# A nanobody against bacterial molybdopterin adenylyltransferase

Target sequence: MSEIPLRAAVITVSDRVHRGVYEDKSGPAAQASLKELGFEIVATVVVPDEAPAITDALLTWSSKAELVVTTGGTGCAPRDLTPEATMPVLERLVPGIAEKMRIAGSTFEPRSWLSRGVSGLRGRCLIVNLPGSPKGVIESLDAVGMVLIHAIRLANGDTAH

Starting nanobody: QVQLVESGGGLVQAGGSLRLSCAASGYTSSLTSMGWYRQAPGKERELVAGIIISLGITYYADSVKGRFTISRDNAKNTVYLQMNSLKPEDTAVYYCAALRISGYAIYYWGQGTQVTVSS

This is the structural model for those sequences.
Amino acid sequence: MSEIPLRAAVITVSDRVHRGVYEDKSGPAAQASLKELGFEIVATVVVPDEAPAITDALLTWSSKAELVVTTGGTGCAPRDLTPEATMPVLERLVPGIAEKMRIAGSTFEPRSWLSRGVSGLRGRCLIVNLPGSPKGVIESLDAVGMVLIHAIRLANGDTAH
Amino acid sequence: QVQLVESGGGLVQAGGSLRLSCAASGYTSSLTSMGWYRQAPGKERELVAGIIISLGITYYADSVKGRFTISRDNAKNTVYLQMNSLKPEDTAVYYCAALRISGYAIYYWGQGTQVTVSS
Repeated sequence: MSEIPLRAAVITVSDRVHRGVYEDKSGPAAQASLKELGFEIVATVVVPDEAPAITDALLTWSSKAELVVTTGGTGCAPRDLTPEATMPVLERLVPGIAEKMRIAGSTFEPRSWLSRGVSGLRGRCLIVNLPGSPKGVIESLDAVGMVLIHAIRLANGDTAH
Repeated sequence: QVQLVESGGGLVQAGGSLRLSCAASGYTSSLTSMGWYRQAPGKERELVAGIIISLGITYYADSVKGRFTISRDNAKNTVYLQMNSLKPEDTAVYYCAALRISGYAIYYWGQGTQVTVSS
């Protein structure tokens, strides 16, 4: 069992936050939830809803953290490109994480089924697309938080005997 | 501290080709991607094509897929946009962009080069 906390990076995907015309509230919500789960936040990053910027941020931080989460860009609007920008980064899909988040969110919000978020592994890093709202972020991390920790430990070779 | 210089724009008939070039200078080692944006009169600037420097992953707007190709010189300071089968709708000012990711996506822009496609 490691005494060193797992490291996480939070990527906010938002044209309006990147342009400075809207305060990021979902990124800080993710940070707070991940800290409660025991993660050390090693980066917070803001990118626009543009696939090259999203892919670039994912590649940059997946080599420096055990968890990278995105928030925003998972809906059905034309500029919602986070899943398509994430797929080239993933080496192995872990589709059950995204499925659990949609199921949990759908309890009180049927539009949670419209999320196109993905989750998977790149090397020893787990990458998870979170919803774009602070409430959705909190609900998702509540639903899957311990599963994320288990997946990361397995990907890093930390198995119980 | 990054300067981008575009070249290769001009007037061309529909169905023709142009090749845009963008040379980067300054603190180029920190750049993570480069690409091309365009802006037609009365429209917002839009991504046309991008390339991720580390892995060579490319992205294209749907409107240009199959017609445009982005590439990067082995010297690594120059990107190109080969534009084939040009349409009047491609008429715009084309801007080279470079991107650095840290806590924020930082964009560097060229001066722009006019591409005009006549019917």

The site on this molybdopterin adenylyltransferase includes a helical face from Ala51 to Thr60, a strand from Thr44 to Val47, and the loop between them, which carries Pro48 and Glu50. His18, Ala85 and Pro88 lie at its margins. All structures and binding effects described here come from computation, and none has been measured.

Residues are numbered sequentially along each chain, without an antibody numbering scheme. Each variant makes one substitution in the parent sequence, meaning the best design up to that point, and is compared with it.

## CDR3 beside His18 and Val46

The first variant has asparagine in place of binder Tyr104, which rests against target His18 and Val46 and hydrogen-bonds to the His18 backbone. The prediction puts it about level with the parent, and tyrosine stays. Asn104 bonds to the Val46 backbone and binder Ile101 reaches target Thr60, while binder Gly103 and Ala105 lose their backbone hydrogen bonds to the target. The gains may offset the losses.

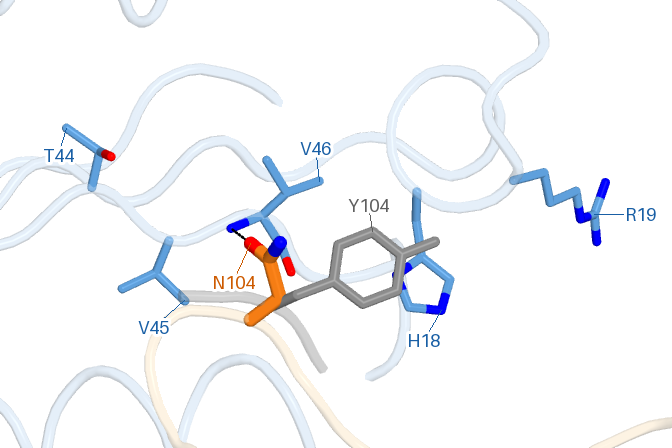
Asparagine in place of binder Tyr104 near target His18 and Val46, with the old side chain gray, the new one orange and target residues blue. The close-ups each come from a single predicted structure, whose polar contacts are dashed; only those that persist from model to model count as bonds in the text.

Binder Tyr107 lies against target His18 and Pro48 and hydrogen-bonds to Glu50. Valine in its place comes out far behind in the prediction, with no reliable binding pose. A short, branched side chain probably cannot cover the same surface, and it has nothing to offer the carboxylate.

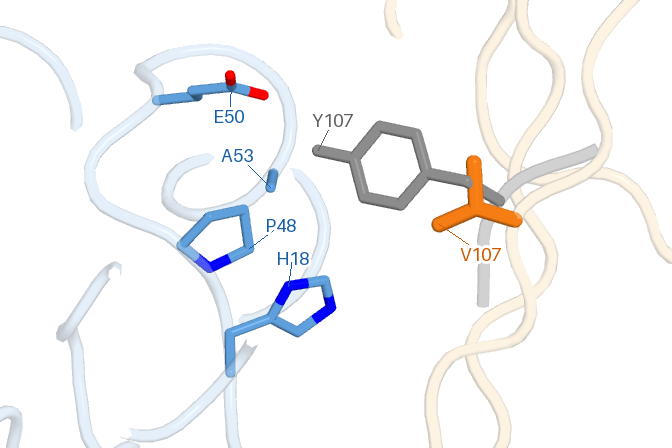
Valine in place of binder Tyr107, overlaid on the parent's pose beside target His18, Pro48 and Glu50.

Phenylalanine goes in place of binder Ala105, which touches target Val47 and uses its backbone to bond with His18 and the Val46 main chain. This is computed to be strongly unfavorable, and the complex has no well-defined arrangement. With the backbones so close, there is likely too little room for a ring.

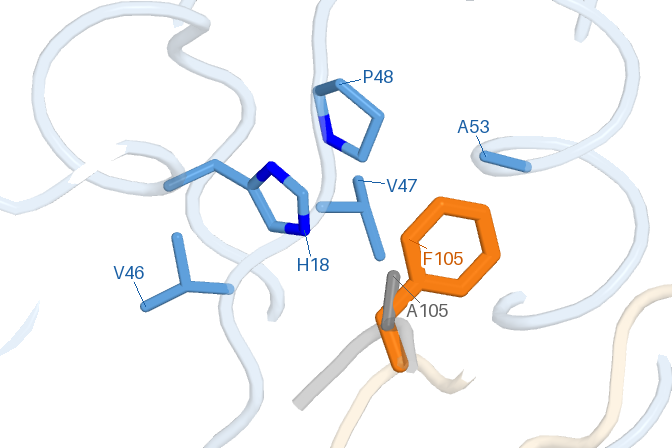
Phenylalanine in place of binder Ala105, with target His18, Val46, Val47 and Pro48.

Proline in place of the same Ala105 also alters the backbone that faces target His18 and Val46. The variant falls far behind in the prediction. Pro105 touches Val46 and Val47, but the backbone hydrogen bonds from positions 103 and 105 disappear, as does the hold of binder Tyr104 on His18. Proline has no amide hydrogen and restricts the chain, so it probably distorts this whole stretch.

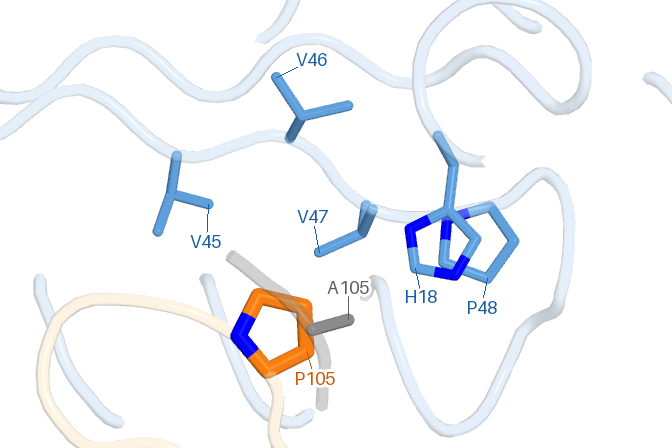
Proline in place of binder Ala105, with target His18 and Val45 through Pro48.

## The carboxylates of Asp56 and Glu50

In CDR1, binder Ser33 hydrogen-bonds to target Asp56. Aspartate in place of this serine is computed to be highly unfavorable and leaves the docking uncertain. The likely cause is that a hydrogen-bond donor gives way to a negative charge directly opposite another.

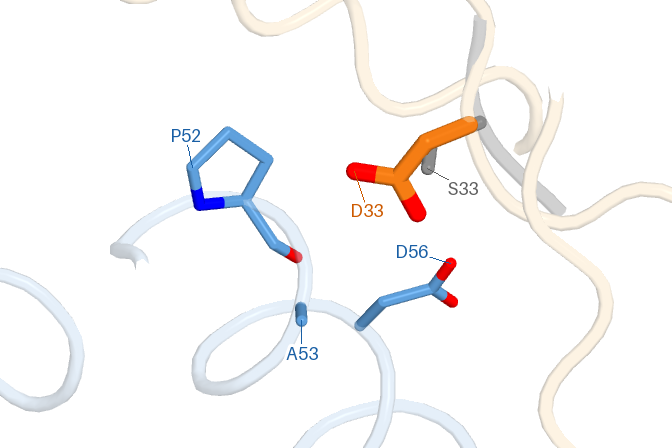
Aspartate in place of binder Ser33, overlaid on the parent's pose beside target Pro52, Ala53 and Asp56.

Phenylalanine in place of binder Tyr107 removes only the hydroxyl that bonds to target Glu50. It comes out behind in the prediction, though by less than valine. The ring still lies against His18 and Pro48, so the cost can reasonably be assigned to the missing hydrogen bond.

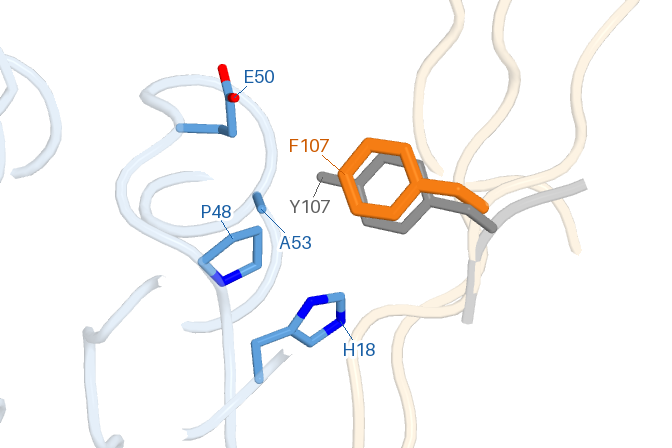
Phenylalanine in place of binder Tyr107, with target His18, Pro48 and Glu50.

Another variant has aspartate in place of Tyr107, the binder's bridge between target His18, Pro48 and Glu50. The substitution is computed to be very unfavorable, and no dependable pose emerges. Losing the ring may be enough to explain this, and a negative charge near Glu50 could add to the penalty.

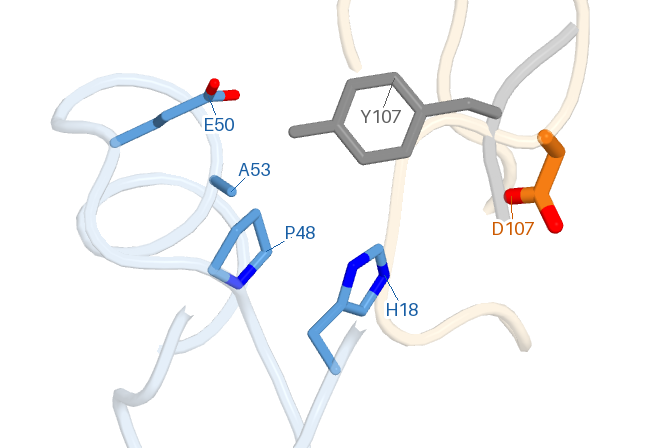
Aspartate in place of binder Tyr107, overlaid on the parent's pose beside target His18, Pro48 and Glu50.

## The tip of CDR3

Binder Ser102 only grazes target Val45 and Trp61. With aspartate in its place, the variant comes out ahead in the prediction and becomes the parent sequence. Asp102 merely brushes Val45, so direct contacts do not explain the gain. An effect on loop shape or overall charge is possible.

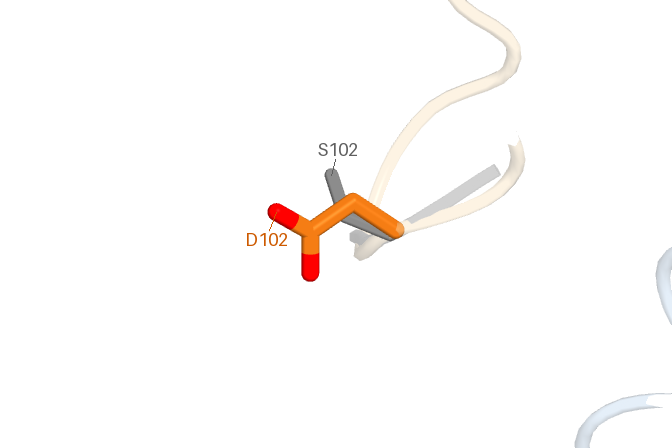
Aspartate in place of binder Ser102, with no target residue near enough to be drawn.

Next door, binder Gly103 forms a main-chain hydrogen bond with target Val46. Serine in place of the glycine is computed to be unfavorable, so glycine stays. The bond survives and the contacts show no clear cause. The loop may prefer backbone angles that glycine adopts most easily.

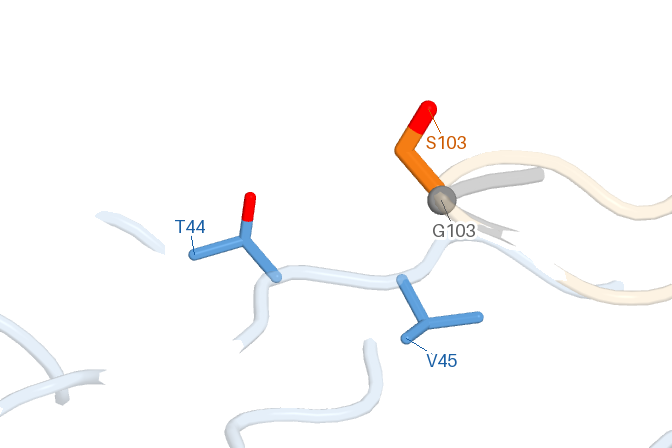
Serine in place of binder Gly103, with target Thr44 and Val45.

## The helical face

Glutamine in place of binder Ile101 changes a side chain that sits against target Asp56 and Ala57. This variant comes out behind in the prediction. Gln101 keeps those contacts and even adds a hydrogen bond to Asp56. That bond probably does not repay the cost of taking an amide out of water and placing it where a hydrocarbon fits.

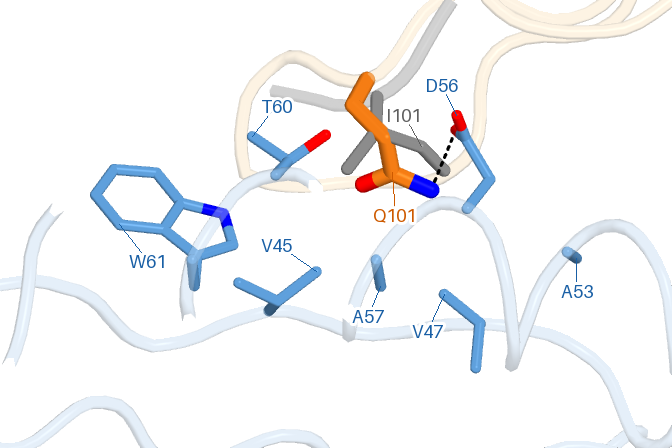
Glutamine in place of binder Ile101, among target Val47, Asp56, Ala57, Thr60 and Trp61.

Binder Thr32 both touches and hydrogen-bonds to target Asp56. Phenylalanine in its place is computed to be strongly unfavorable, and the nanobody no longer has a convincing pose. A rigid, nonpolar ring likely crowds the carboxylate without offering any polar partner to the helix.

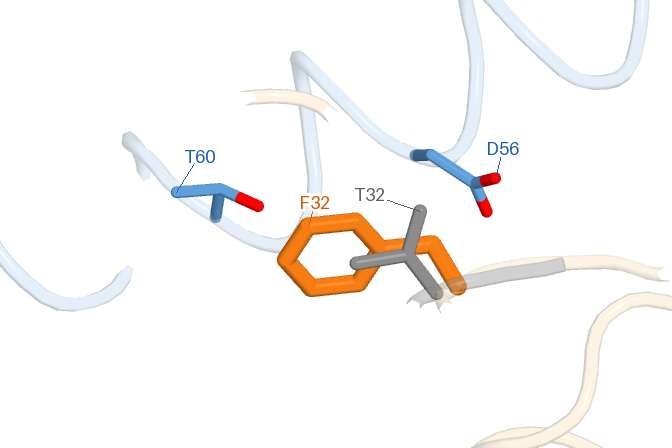
Phenylalanine in place of binder Thr32, with target Asp56 and Thr60.

Valine goes in place of binder Leu99, which in this parent reaches target Ala53 and Asp56. The prediction puts the variant behind. Val99 loses Ala53 and hardly meets Asp56, suggesting that leucine's extra length is what fills the space against the helix.

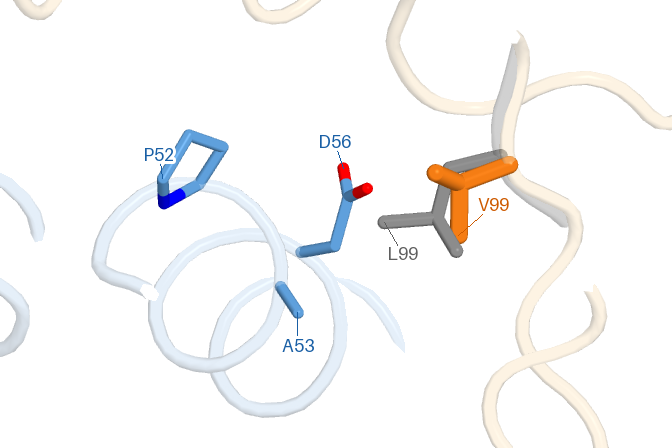
Valine in place of binder Leu99, with target Pro52, Ala53 and Asp56.

In CDR2, binder Tyr59 covers target Ala51, Pro52 and Thr55 and hydrogen-bonds to Thr55. Valine in place of this tyrosine comes out far behind in the prediction, without a trustworthy pose. The broad ring and its hydroxyl are removed together, so either loss or both may be responsible.

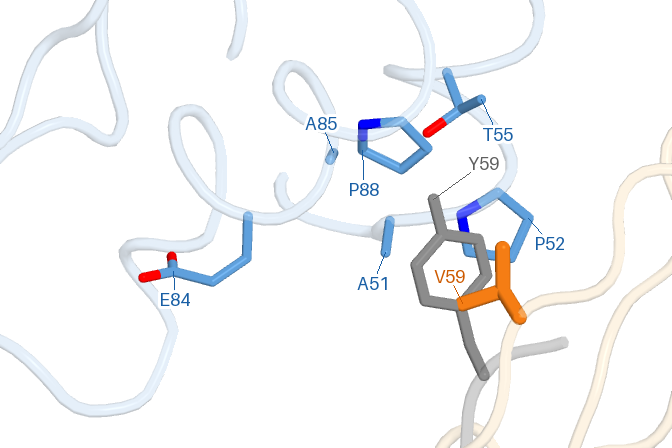
Valine in place of binder Tyr59, overlaid against target Ala51, Pro52, Thr55, Ala85 and Pro88.

## The His18 and Thr60 margins

Asparagine in place of binder Tyr107 puts a small, neutral amide where the tyrosine meets target His18, Pro48 and Glu50. It is computed to be highly unfavorable, and the binding mode is unresolved. Since valine, aspartate and asparagine all fare much worse than phenylalanine, the position appears to depend mainly on the ring's size and reach.

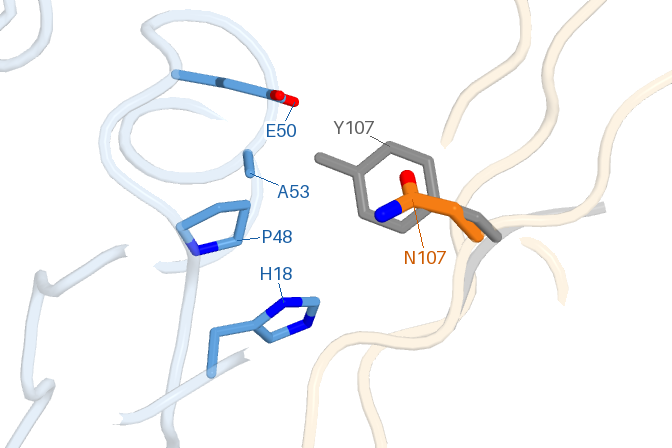
Asparagine in place of binder Tyr107, overlaid on the parent's pose beside target His18, Pro48 and Glu50.

Arginine in place of binder Tyr104 revisits the residue that leans on target His18 and Val46 and bonds to the His18 backbone. The substitution is computed to be favorable and joins Asp102 in the parent sequence. Arg104 preserves those interactions and adds a hydrogen bond to the His18 side chain. Its flexible stem seems to supply the packing while its guanidinium group reaches the polar atoms.

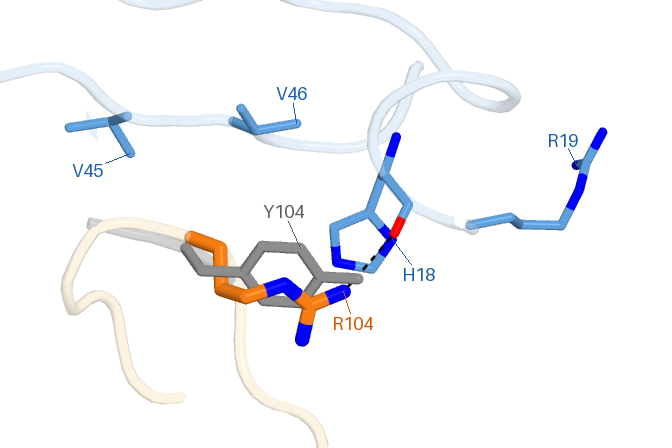
Arginine in place of binder Tyr104, with target His18, Arg19, Val45 and Val46.

Glutamine in place of binder Thr32 lengthens the side chain that touches and bonds to target Asp56. The variant comes out ahead in the prediction and is carried forward. Gln32 still lies against Asp56, but its hydrogen bond goes to Thr60. Elsewhere, binder Tyr59 gains target Ala85 and binder Ala105 settles against His18, while Leu99 loses Asp56. The benefit may come from the longer polar reach, from a small shift of the whole interface, or from both.

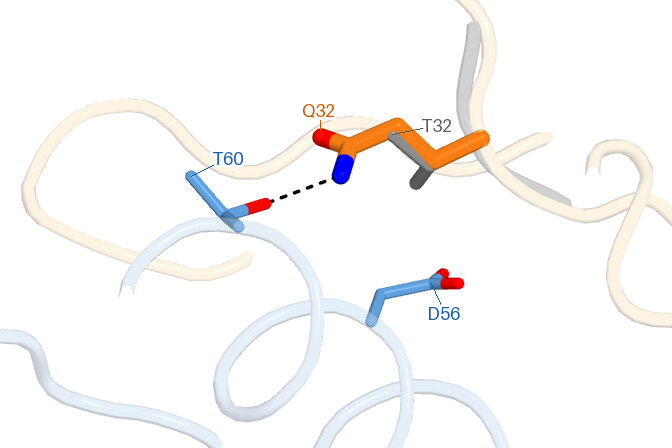
Glutamine in place of binder Thr32, with target Asp56 and Thr60.

Binder Arg104 hydrogen-bonds to the backbone and side chain of target His18 and lies against His18 and Val46. Tryptophan in its place is computed to be strongly unfavorable, so arginine stays. Trp104 touches Val17 as well as His18 and Val46, but makes no hydrogen bond. Tyrosine, asparagine and arginine each bond to the target backbone here, which suggests that a polar contact matters more than added bulk.

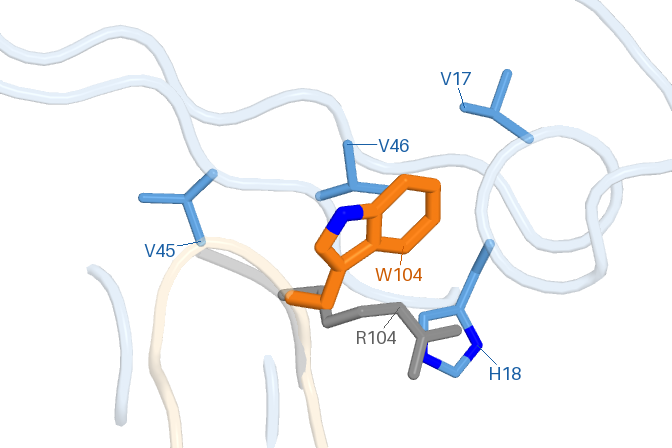
Tryptophan in place of binder Arg104, with target Val17, His18, Val45 and Val46.

## What the target wants from a binder

The best design carries Gln32, Asp102 and Arg104. It comes out far ahead of the starting nanobody in the prediction, and its interface is modelled with confidence.

Final nanobody: QVQLVESGGGLVQAGGSLRLSCAASGYTSSLQSMGWYRQAPGKERELVAGIIISLGITYYADSVKGRFTISRDNAKNTVYLQMNSLKPEDTAVYYCAALRIDGRAIYYWGQGTQVTVSS

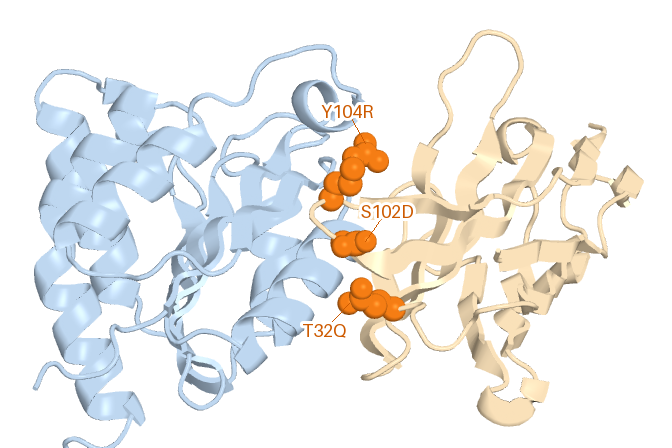
The whole final complex, with the target pale blue, the binder pale orange and side chains that differ from the start as orange spheres.

The predictions favor tyrosines at binder positions 59 and 107, each laying a ring on the target and bonding to a polar side chain, Thr55 and Glu50 respectively. Along the helix they favor nonpolar side chains with enough reach, as in Leu99 and Ile101. Binder Tyr37 bonds to Glu50, and Leu47, Ile52, Leu55 and Ile57 add nonpolar contact, though none of these was varied.

Around target Asp56 and Thr60, the predictions prefer neutral hydrogen-bonding groups, with serine at binder position 33 and glutamine at 32. Along the target strand they prefer small Gly103 and Ala105, whose backbones pair with Val46, and between them an arginine that bonds to His18. Aspartate is favored at 102, where it has almost no target contact.

On the same computed evidence, avoid acidic residues facing Asp56 or Glu50, shorter side chains at 59, 99 and 107, phenylalanine at 32 or 105, proline at 105 and tryptophan at 104. An extra hydrogen bond or a wider contact patch does not by itself improve predicted binding, as Gln101 and Trp104 show.